Designing a minibinder for the twinfilin ADF-H domain

Target, an ADF-H domain of Drosophila melanogaster twinfilin: EATVAAVQDLVRGKHDYLQFRIDLEEEQIHVSRAAKVELADLPKQVPEDHARYHLFLFRHTHEGDYFESYVFVYSMPGYSCSVRERMMYSSCKAPFLDELAALGVEVVKKLEIDSGSELTEAFLQDELH

Starting minibinder, 70 residues: QSELEEILAFLRGRYRDKPKAFSFLETALRRIAAGETDRETALREVERRLRNSDEPYDLDQIASILKVVR

Predicted starting complex, target first:
């Protein structure tokens, strides 16, 4: 519902970054942030104390060609996160990606990270090319 | 030990309709937690067993689950 609207807004270009959280009690995915985020600011979007999903439109150039690619990131900051949190995010990822595809978001790369500091331009270029 | 059993209890609920996947994942998770295998090797074995079964599966999903244990 609100998640669908946010994804539609992303597809329309209203923003280029979505962050999702899972309500562990309800077992429901919610949008926790929708914004235009500069690539240099992407790392600081990643919480240090909670798991999250991230969906980002990465604009990049490779060998002179310009691309816009949806990148999906699952961030899990470590084993201090509860078993329930780790299991929920690990278990819901594939069904959620299917839902995103049904909404017109075809993710070109699925990444798993421990820390926002991993989300550098160099890293994203390496993963995509 | 209780962390692994908590993981397996959660997984049993999520995989209620896919008992073969649950069984293969339980075996793999126990072996990873015991230091008897690594995630990459375990993933290949789980895939091999699921490919020989009649249950549909998502390999990326399974890989993510296998990373849940330390």
């Amino acid at each position: 519902e609100a998640t669908v609207a946010a994804v539609q807004d992303l597809v329309r270009g209203k923003h280029d970054y979505l962050q999702f959280r899972i309500d562990l009690e309800e077992e429901q995915i919610h949008v926790s942030r929708a914004a235009k985020v500069e690539l240099a600011d992407l790392p600081k979007q990643v919480p240090e104390d909670h798991a999250r999903y991230h969906l980002f439109l990465f604009r990049h150039t490779h060998e002179g060609d310009y691309f816009e690619s949806y990148v999906f990131v699952y961030s899990m900051p470590g084993y201090s996160c509860s078993v329930r949190e780790r299991m929920m995010y690990s278990s819901c990822k594939a069904p959620f990606l299917d839902e995103l595809a049904a909404l017109g978001v075809e993710v070109v790369k699925k990444l798993e990270i421990d820390s926002g500091s991993e989300l550098t331009e160099a890293f994203l270029q390496d993963e995509l090319h | 030990q209780s962390e692994l059993e908590e993981i397996l209890a959660f997984l049993r609920g999520r995989y209620r309709d896919k008992p073969k996947a649950f069984s293969f994942l339980e075996t793999a998770l126990r072996r990873i937690a015991a230091g008897e295998t690594d995630r990459e090797t375990a993933l290949r074995e789980v895939e091999r067993r699921l490919r020989n079964s009649d249950e549909p599966y998502d390999l990326d999903q399974i890989a993510s689950i296998l990373k849940v244990v330390r």

The site is a mostly helical surface around target Val83, Met87, Met88 and Ser91, bordered by the target's charged Glu27, Arg86, Lys93, Asp98 and Glu112. Binder helix 1 lays Ile7, Phe10 and Leu11 on the hydrophobic part, while helix 4 reaches the more polar side. The structures and outcomes described here all come from computation, and none is measured. Below, residues belong to the binder unless marked as the target's.

1. With histidine in place of Arg14, tyrosine in place of Ser64 and glutamine in place of Val68, the mutant scores below the start. Originally, Arg14 forms a salt bridge with target Glu27, Ser64 hydrogen-bonds to target Lys93 and Glu112, and Val68 rests against target Arg86 and Met87. The mutant cannot be placed reliably, so its new contacts are unknown. The start is kept.

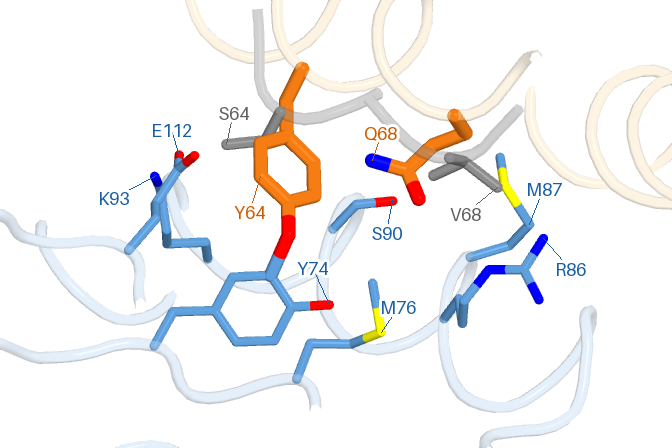
Tyrosine in place of Ser64 and glutamine in place of Val68 near target Met87, Lys93 and Glu112, with old side chains gray, new ones orange and target residues blue. The close-ups each come from a single predicted structure, whose polar contacts are dashed; only those that persist from model to model count as bonds in the text.

2. Proline in place of Leu11, with valine in place of Gln61, is predicted to be severely damaging. Leu11 normally touches target Met87, and Gln61 hydrogen-bonds to the backbone of target Ser90 and Ala94. No dependable binding geometry emerges. Proline probably disrupts helix 1, and valine's side chain cannot form hydrogen bonds.

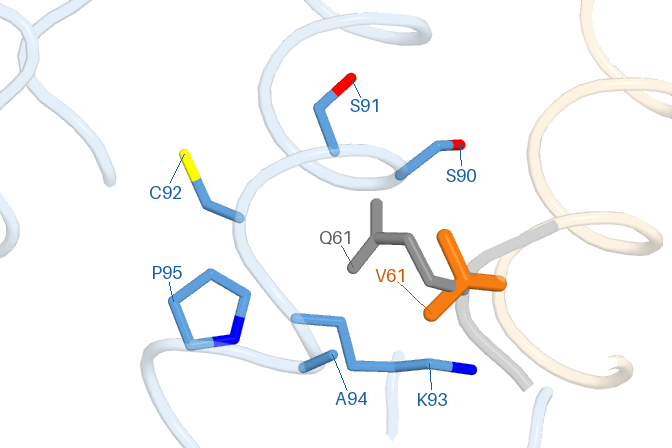
Valine in place of Gln61, beside target Ser90, Ser91 and Ala94.

3. Computed binding goes down sharply with arginine in place of Ser64 and glutamine in place of Val69. In the start, Val69 bonds to target Tyr79 through its backbone, which glutamine could also do. The mutant's position is unresolved, but a long, positive side chain at 64 may sit poorly beside target Lys93.

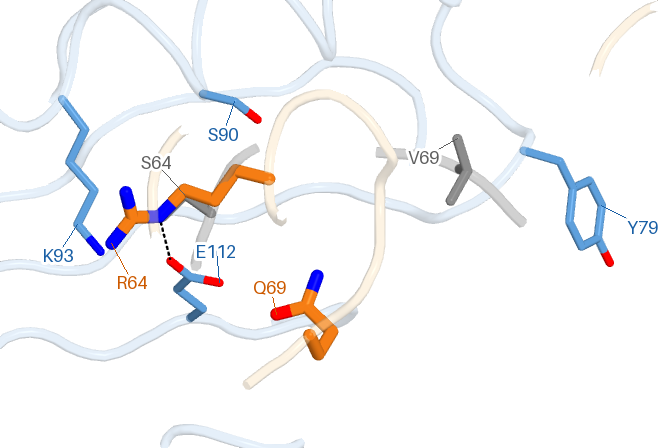
Arginine in place of Ser64 and glutamine in place of Val69, with target Tyr79, Lys93 and Glu112.

4. Glutamine in place of Arg14 plus methionine in place of Ser64 scores below the start, which remains the best design so far. Gln14 exchanges the salt bridge for a hydrogen bond to target Ser91. Met64 lies against target Tyr74, Ser90, Lys93 and Glu112 without serine's hydrogen bonds, and Gln61 loses hold of target Ala94. The added packing apparently fails to repay the lost polar contacts.

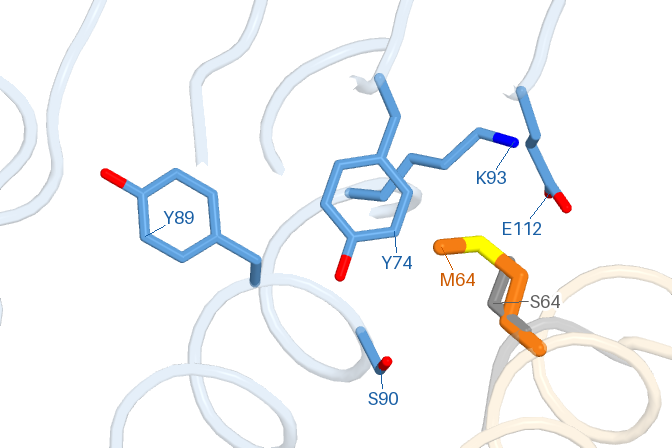
Methionine in place of Ser64, among target Tyr74, Ser90, Lys93 and Glu112.

5. Glutamine in place of Arg49 plus aspartate in place of Ser64 is predicted to be advantageous. Asp64 replaces serine's hydrogen bonds with a salt bridge to target Lys93, though it sits near the like charge of target Glu112. Ile65 gains contact with target Ser91, while Asp60 loses its bridge to target Lys110. Position 49 has no consistent target contact either way, making Asp64 the likelier contributor. Both mutations are carried forward.

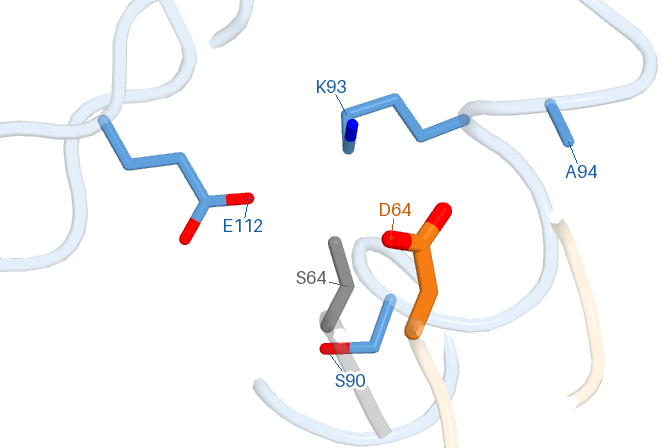
Aspartate in place of Ser64, near target Lys93 and Glu112.

6. Tyrosine in place of Phe10, isoleucine in place of Leu11 and arginine in place of Lys67 together score far below the best design so far. Beforehand, Phe10 covers target Met87 and Met88, Leu11 meets target Met87, and Lys67 pairs with target Glu112. These conservative mutations may disturb a close fit, but the modelled complex is too uncertain to show how.

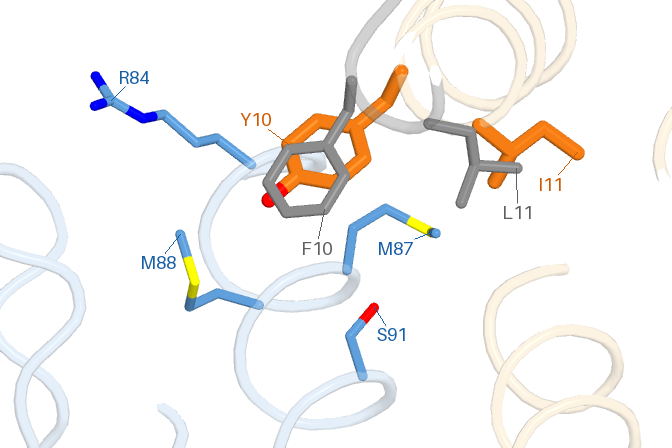
Tyrosine in place of Phe10 and isoleucine in place of Leu11, by target Met87 and Met88.

7. Proline in place of Asp58 and arginine in place of Asp64 are predicted to destabilize the complex greatly. The mutant has no trustworthy placement. Proline removes a negative charge near target Asp98, but arginine reverses the charge that paired with target Lys93, a plausible source of the loss.

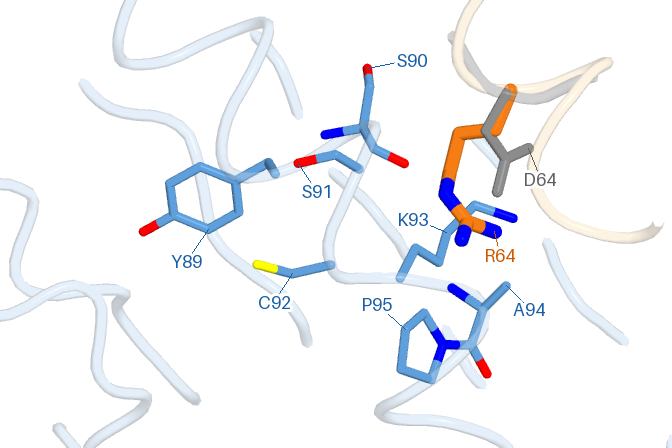
Arginine in place of Asp64, overlaid on the earlier design's pose near target Ser90, Lys93 and Ala94.

8. With tyrosine in place of Phe10 and glutamate in place of Arg14, computed binding goes down. Tyr10 keeps contact with target Met87 and Met88 and also reaches target Arg84. Glu14 turns the salt bridge with target Glu27 into a meeting of like charges. Repulsion is a reasonable explanation, although the tyrosine may cost something too.

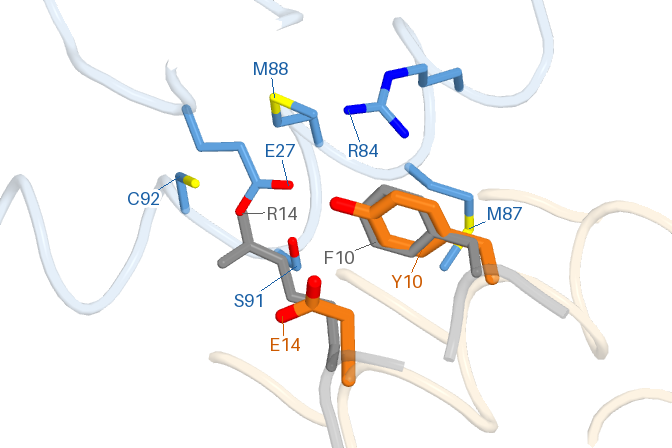
Tyrosine in place of Phe10 and glutamate in place of Arg14, with target Glu27, Arg84, Met87 and Met88.

9. With histidine in place of Arg39 and asparagine in place of Asp58, computed binding goes up. Asp58 sat near the negative target Asp98, whereas the similarly sized, neutral asparagine hydrogen-bonds to it. Gln61 also gains contact with target Pro95. Neither residue at 39 steadily touches the target here, so relief of repulsion at 58 probably matters more. This mutant becomes the best design so far.

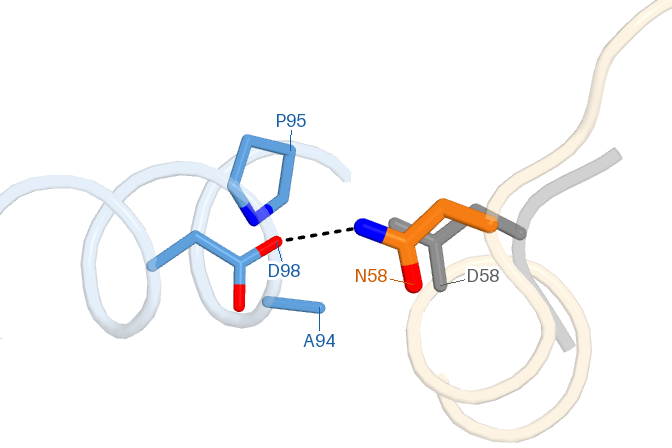
Asparagine in place of Asp58, beside target Ala94, Pro95 and Asp98.

10. Tyrosine in place of both Ile7 and Gln61 is predicted to be highly damaging. Ile7 had leaned on target Met87, while Gln61 bonded to the backbone of target Ser91 and touched target Pro95. The bulky rings may not fit these spaces, though no credible arrangement is available to check.

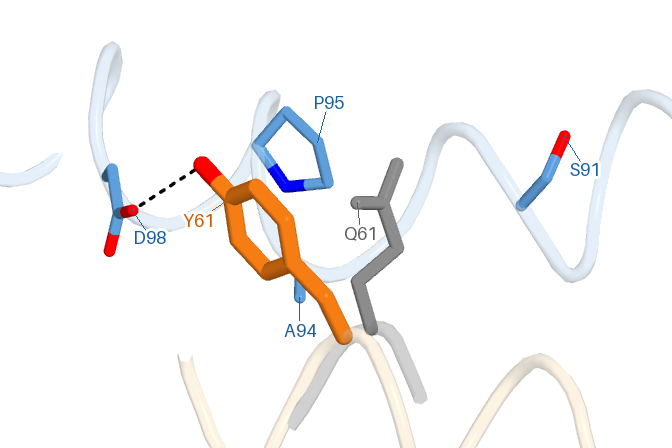
Tyrosine in place of Gln61, near target Ser91, Ala94 and Pro95.

11. A mutant with serine in place of Asp38 and proline in place of Ile62 scores far below the best design so far. Neither position steadily contacts the target before or after. Yet Gln61 loses its packing against target Ser91 and Pro95, and Ile65 parts from target Ser91. Proline lacks the backbone NH that a helix needs, so it may distort helix 4 and displace these neighbours.

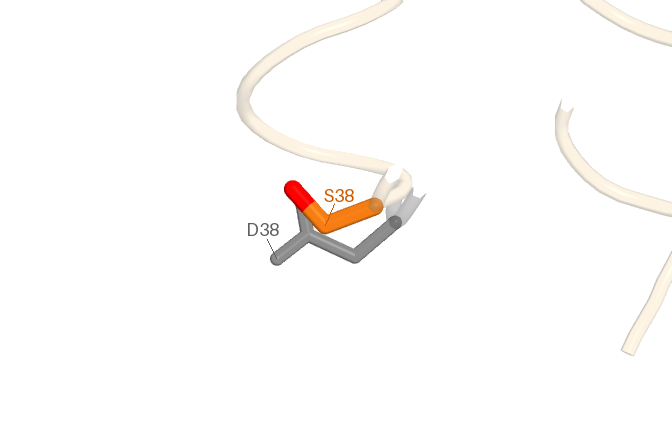
Serine in place of Asp38, with no target residue near enough to draw.

12. Glutamate in place of Ala9, tyrosine in place of Arg14 and glutamate in place of Ala63 are predicted to stabilize the complex. Tyr14 gives up the bridge to target Glu27 and settles against target Ser91, suggesting that aromatic packing can substitute for the charge pair. Neither glutamate makes a lasting target contact, but indirect contributions remain possible. All three mutations are carried forward.

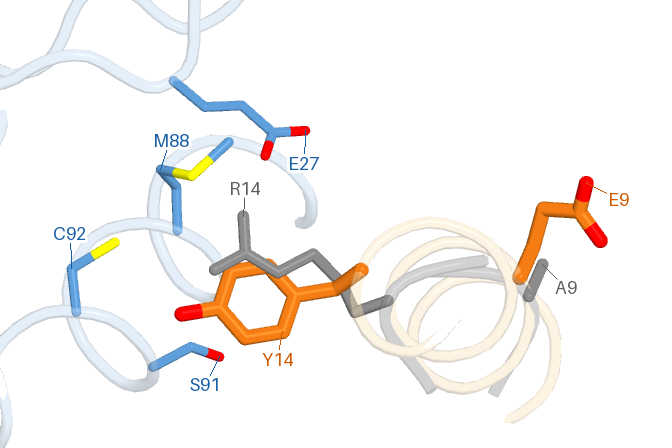
Tyrosine in place of Arg14 and glutamate in place of Ala9, with target Glu27, Met88 and Ser91.

13. Computed binding goes down steeply with tyrosine in place of Phe10 and threonine in place of Asp64. Tyr10 stays on the target methionines and gains a hydrogen bond to target Ser91, but leaves target Arg84, which Phe10 touches by this stage. Thr64 offers target Lys93 a hydrogen bond and packing instead of a salt bridge. Either mutation could be responsible, and new bridges from Asp60 and Lys67 to target Lys110 and Glu112 do not compensate.

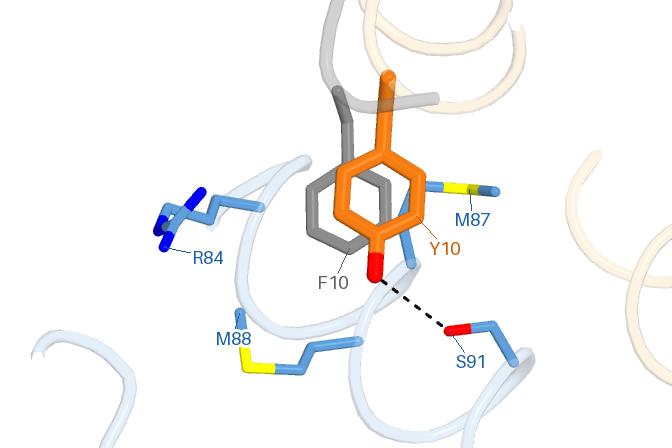
Tyrosine in place of Phe10, among target Arg84, Met87, Met88 and Ser91.

14. Leucine in place of both Phe10 and Ile65 scores far below the best design so far. Leu10 retains target Arg84 and Met87 but trades target Met88 for target Val83, while Tyr14 picks up both methionines. Leu65 touches target Ser91 as isoleucine did. Loss of the broad ring at 10 seems the likelier cause, though the contacts alone hardly explain so large a drop.

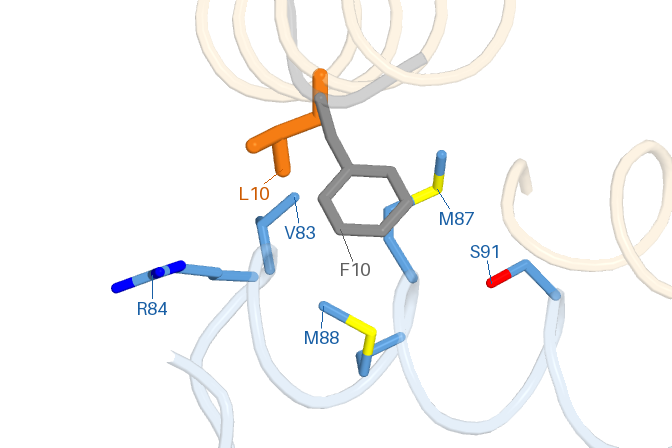
Leucine in place of Phe10, by target Val83, Arg84, Met87 and Met88.

15. Valine in place of Ile7, glycine in place of Asn58 and histidine in place of Gln61 are predicted to destabilize the complex severely. The new contacts cannot be established. Valine may fall short of target Met87, glycine has no side chain for target Asp98, and histidine may miss glutamine's bond to the target Ser91 backbone.

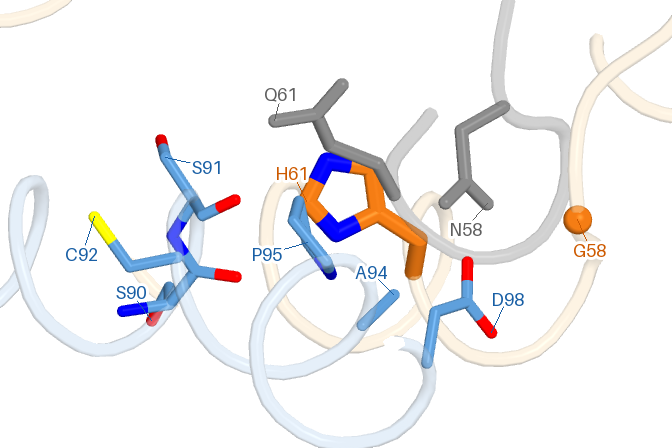
Histidine in place of Gln61 and glycine in place of Asn58, near target Ser91, Pro95 and Asp98.

16. Tyrosine in place of Glu6, with asparagine in place of Ile65, is predicted to be very damaging. Glu6 had rested on target Val83 and Ile65 on target Ser91, and the mutant finds no convincing position. Asparagine is more polar and less suited to a helix than isoleucine, but its effect cannot be separated from the tyrosine's.

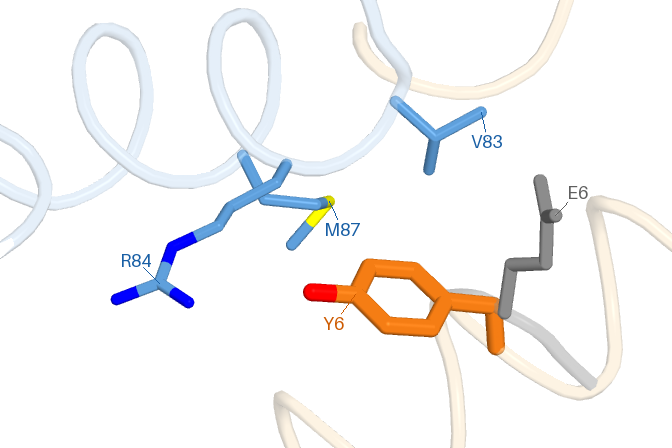
Tyrosine in place of Glu6, beside target Val83, Arg84 and Met87.

The best design overall is mutant 12, which inherits the mutations of mutants 5 and 9 and scores far above the start, with a confidently predicted interface.

Final sequence: QSELEEILEFLRGYYRDKPKAFSFLETALRRIAAGETDHETALREVERQLRNSDEPYNLDQIEDILKVVR

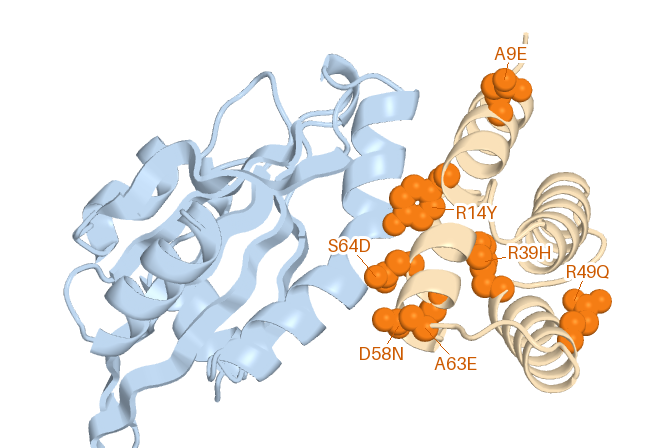
The whole final complex, with the target pale blue, the binder pale orange and side chains that differ from the start as orange spheres.

For this target, the predictions favor a hydrophobic face on helix 1: Ile7 and Leu11 on target Met87, Phe10 across target Arg84, Met87 and Met88, and Tyr14 on target Ser91. At the edge, Glu3 pairs with target Arg86 and Glu6 touches target Val83. From helix 4, nonpolar Ile65 and Val68 cover target Ser91 and Met87.

On the polar side, they favor a neutral amide at 58 for target Asp98, glutamine at 61 for the target Ser91 backbone, and a short acid at 64 for target Lys93. They disfavor prolines within the binding helices, replacing Phe10 or Gln61, acids facing target Glu27 or Asp98, and bulky or positive side chains at 64. Every mutant combines mutations, so each single-position preference remains an inference.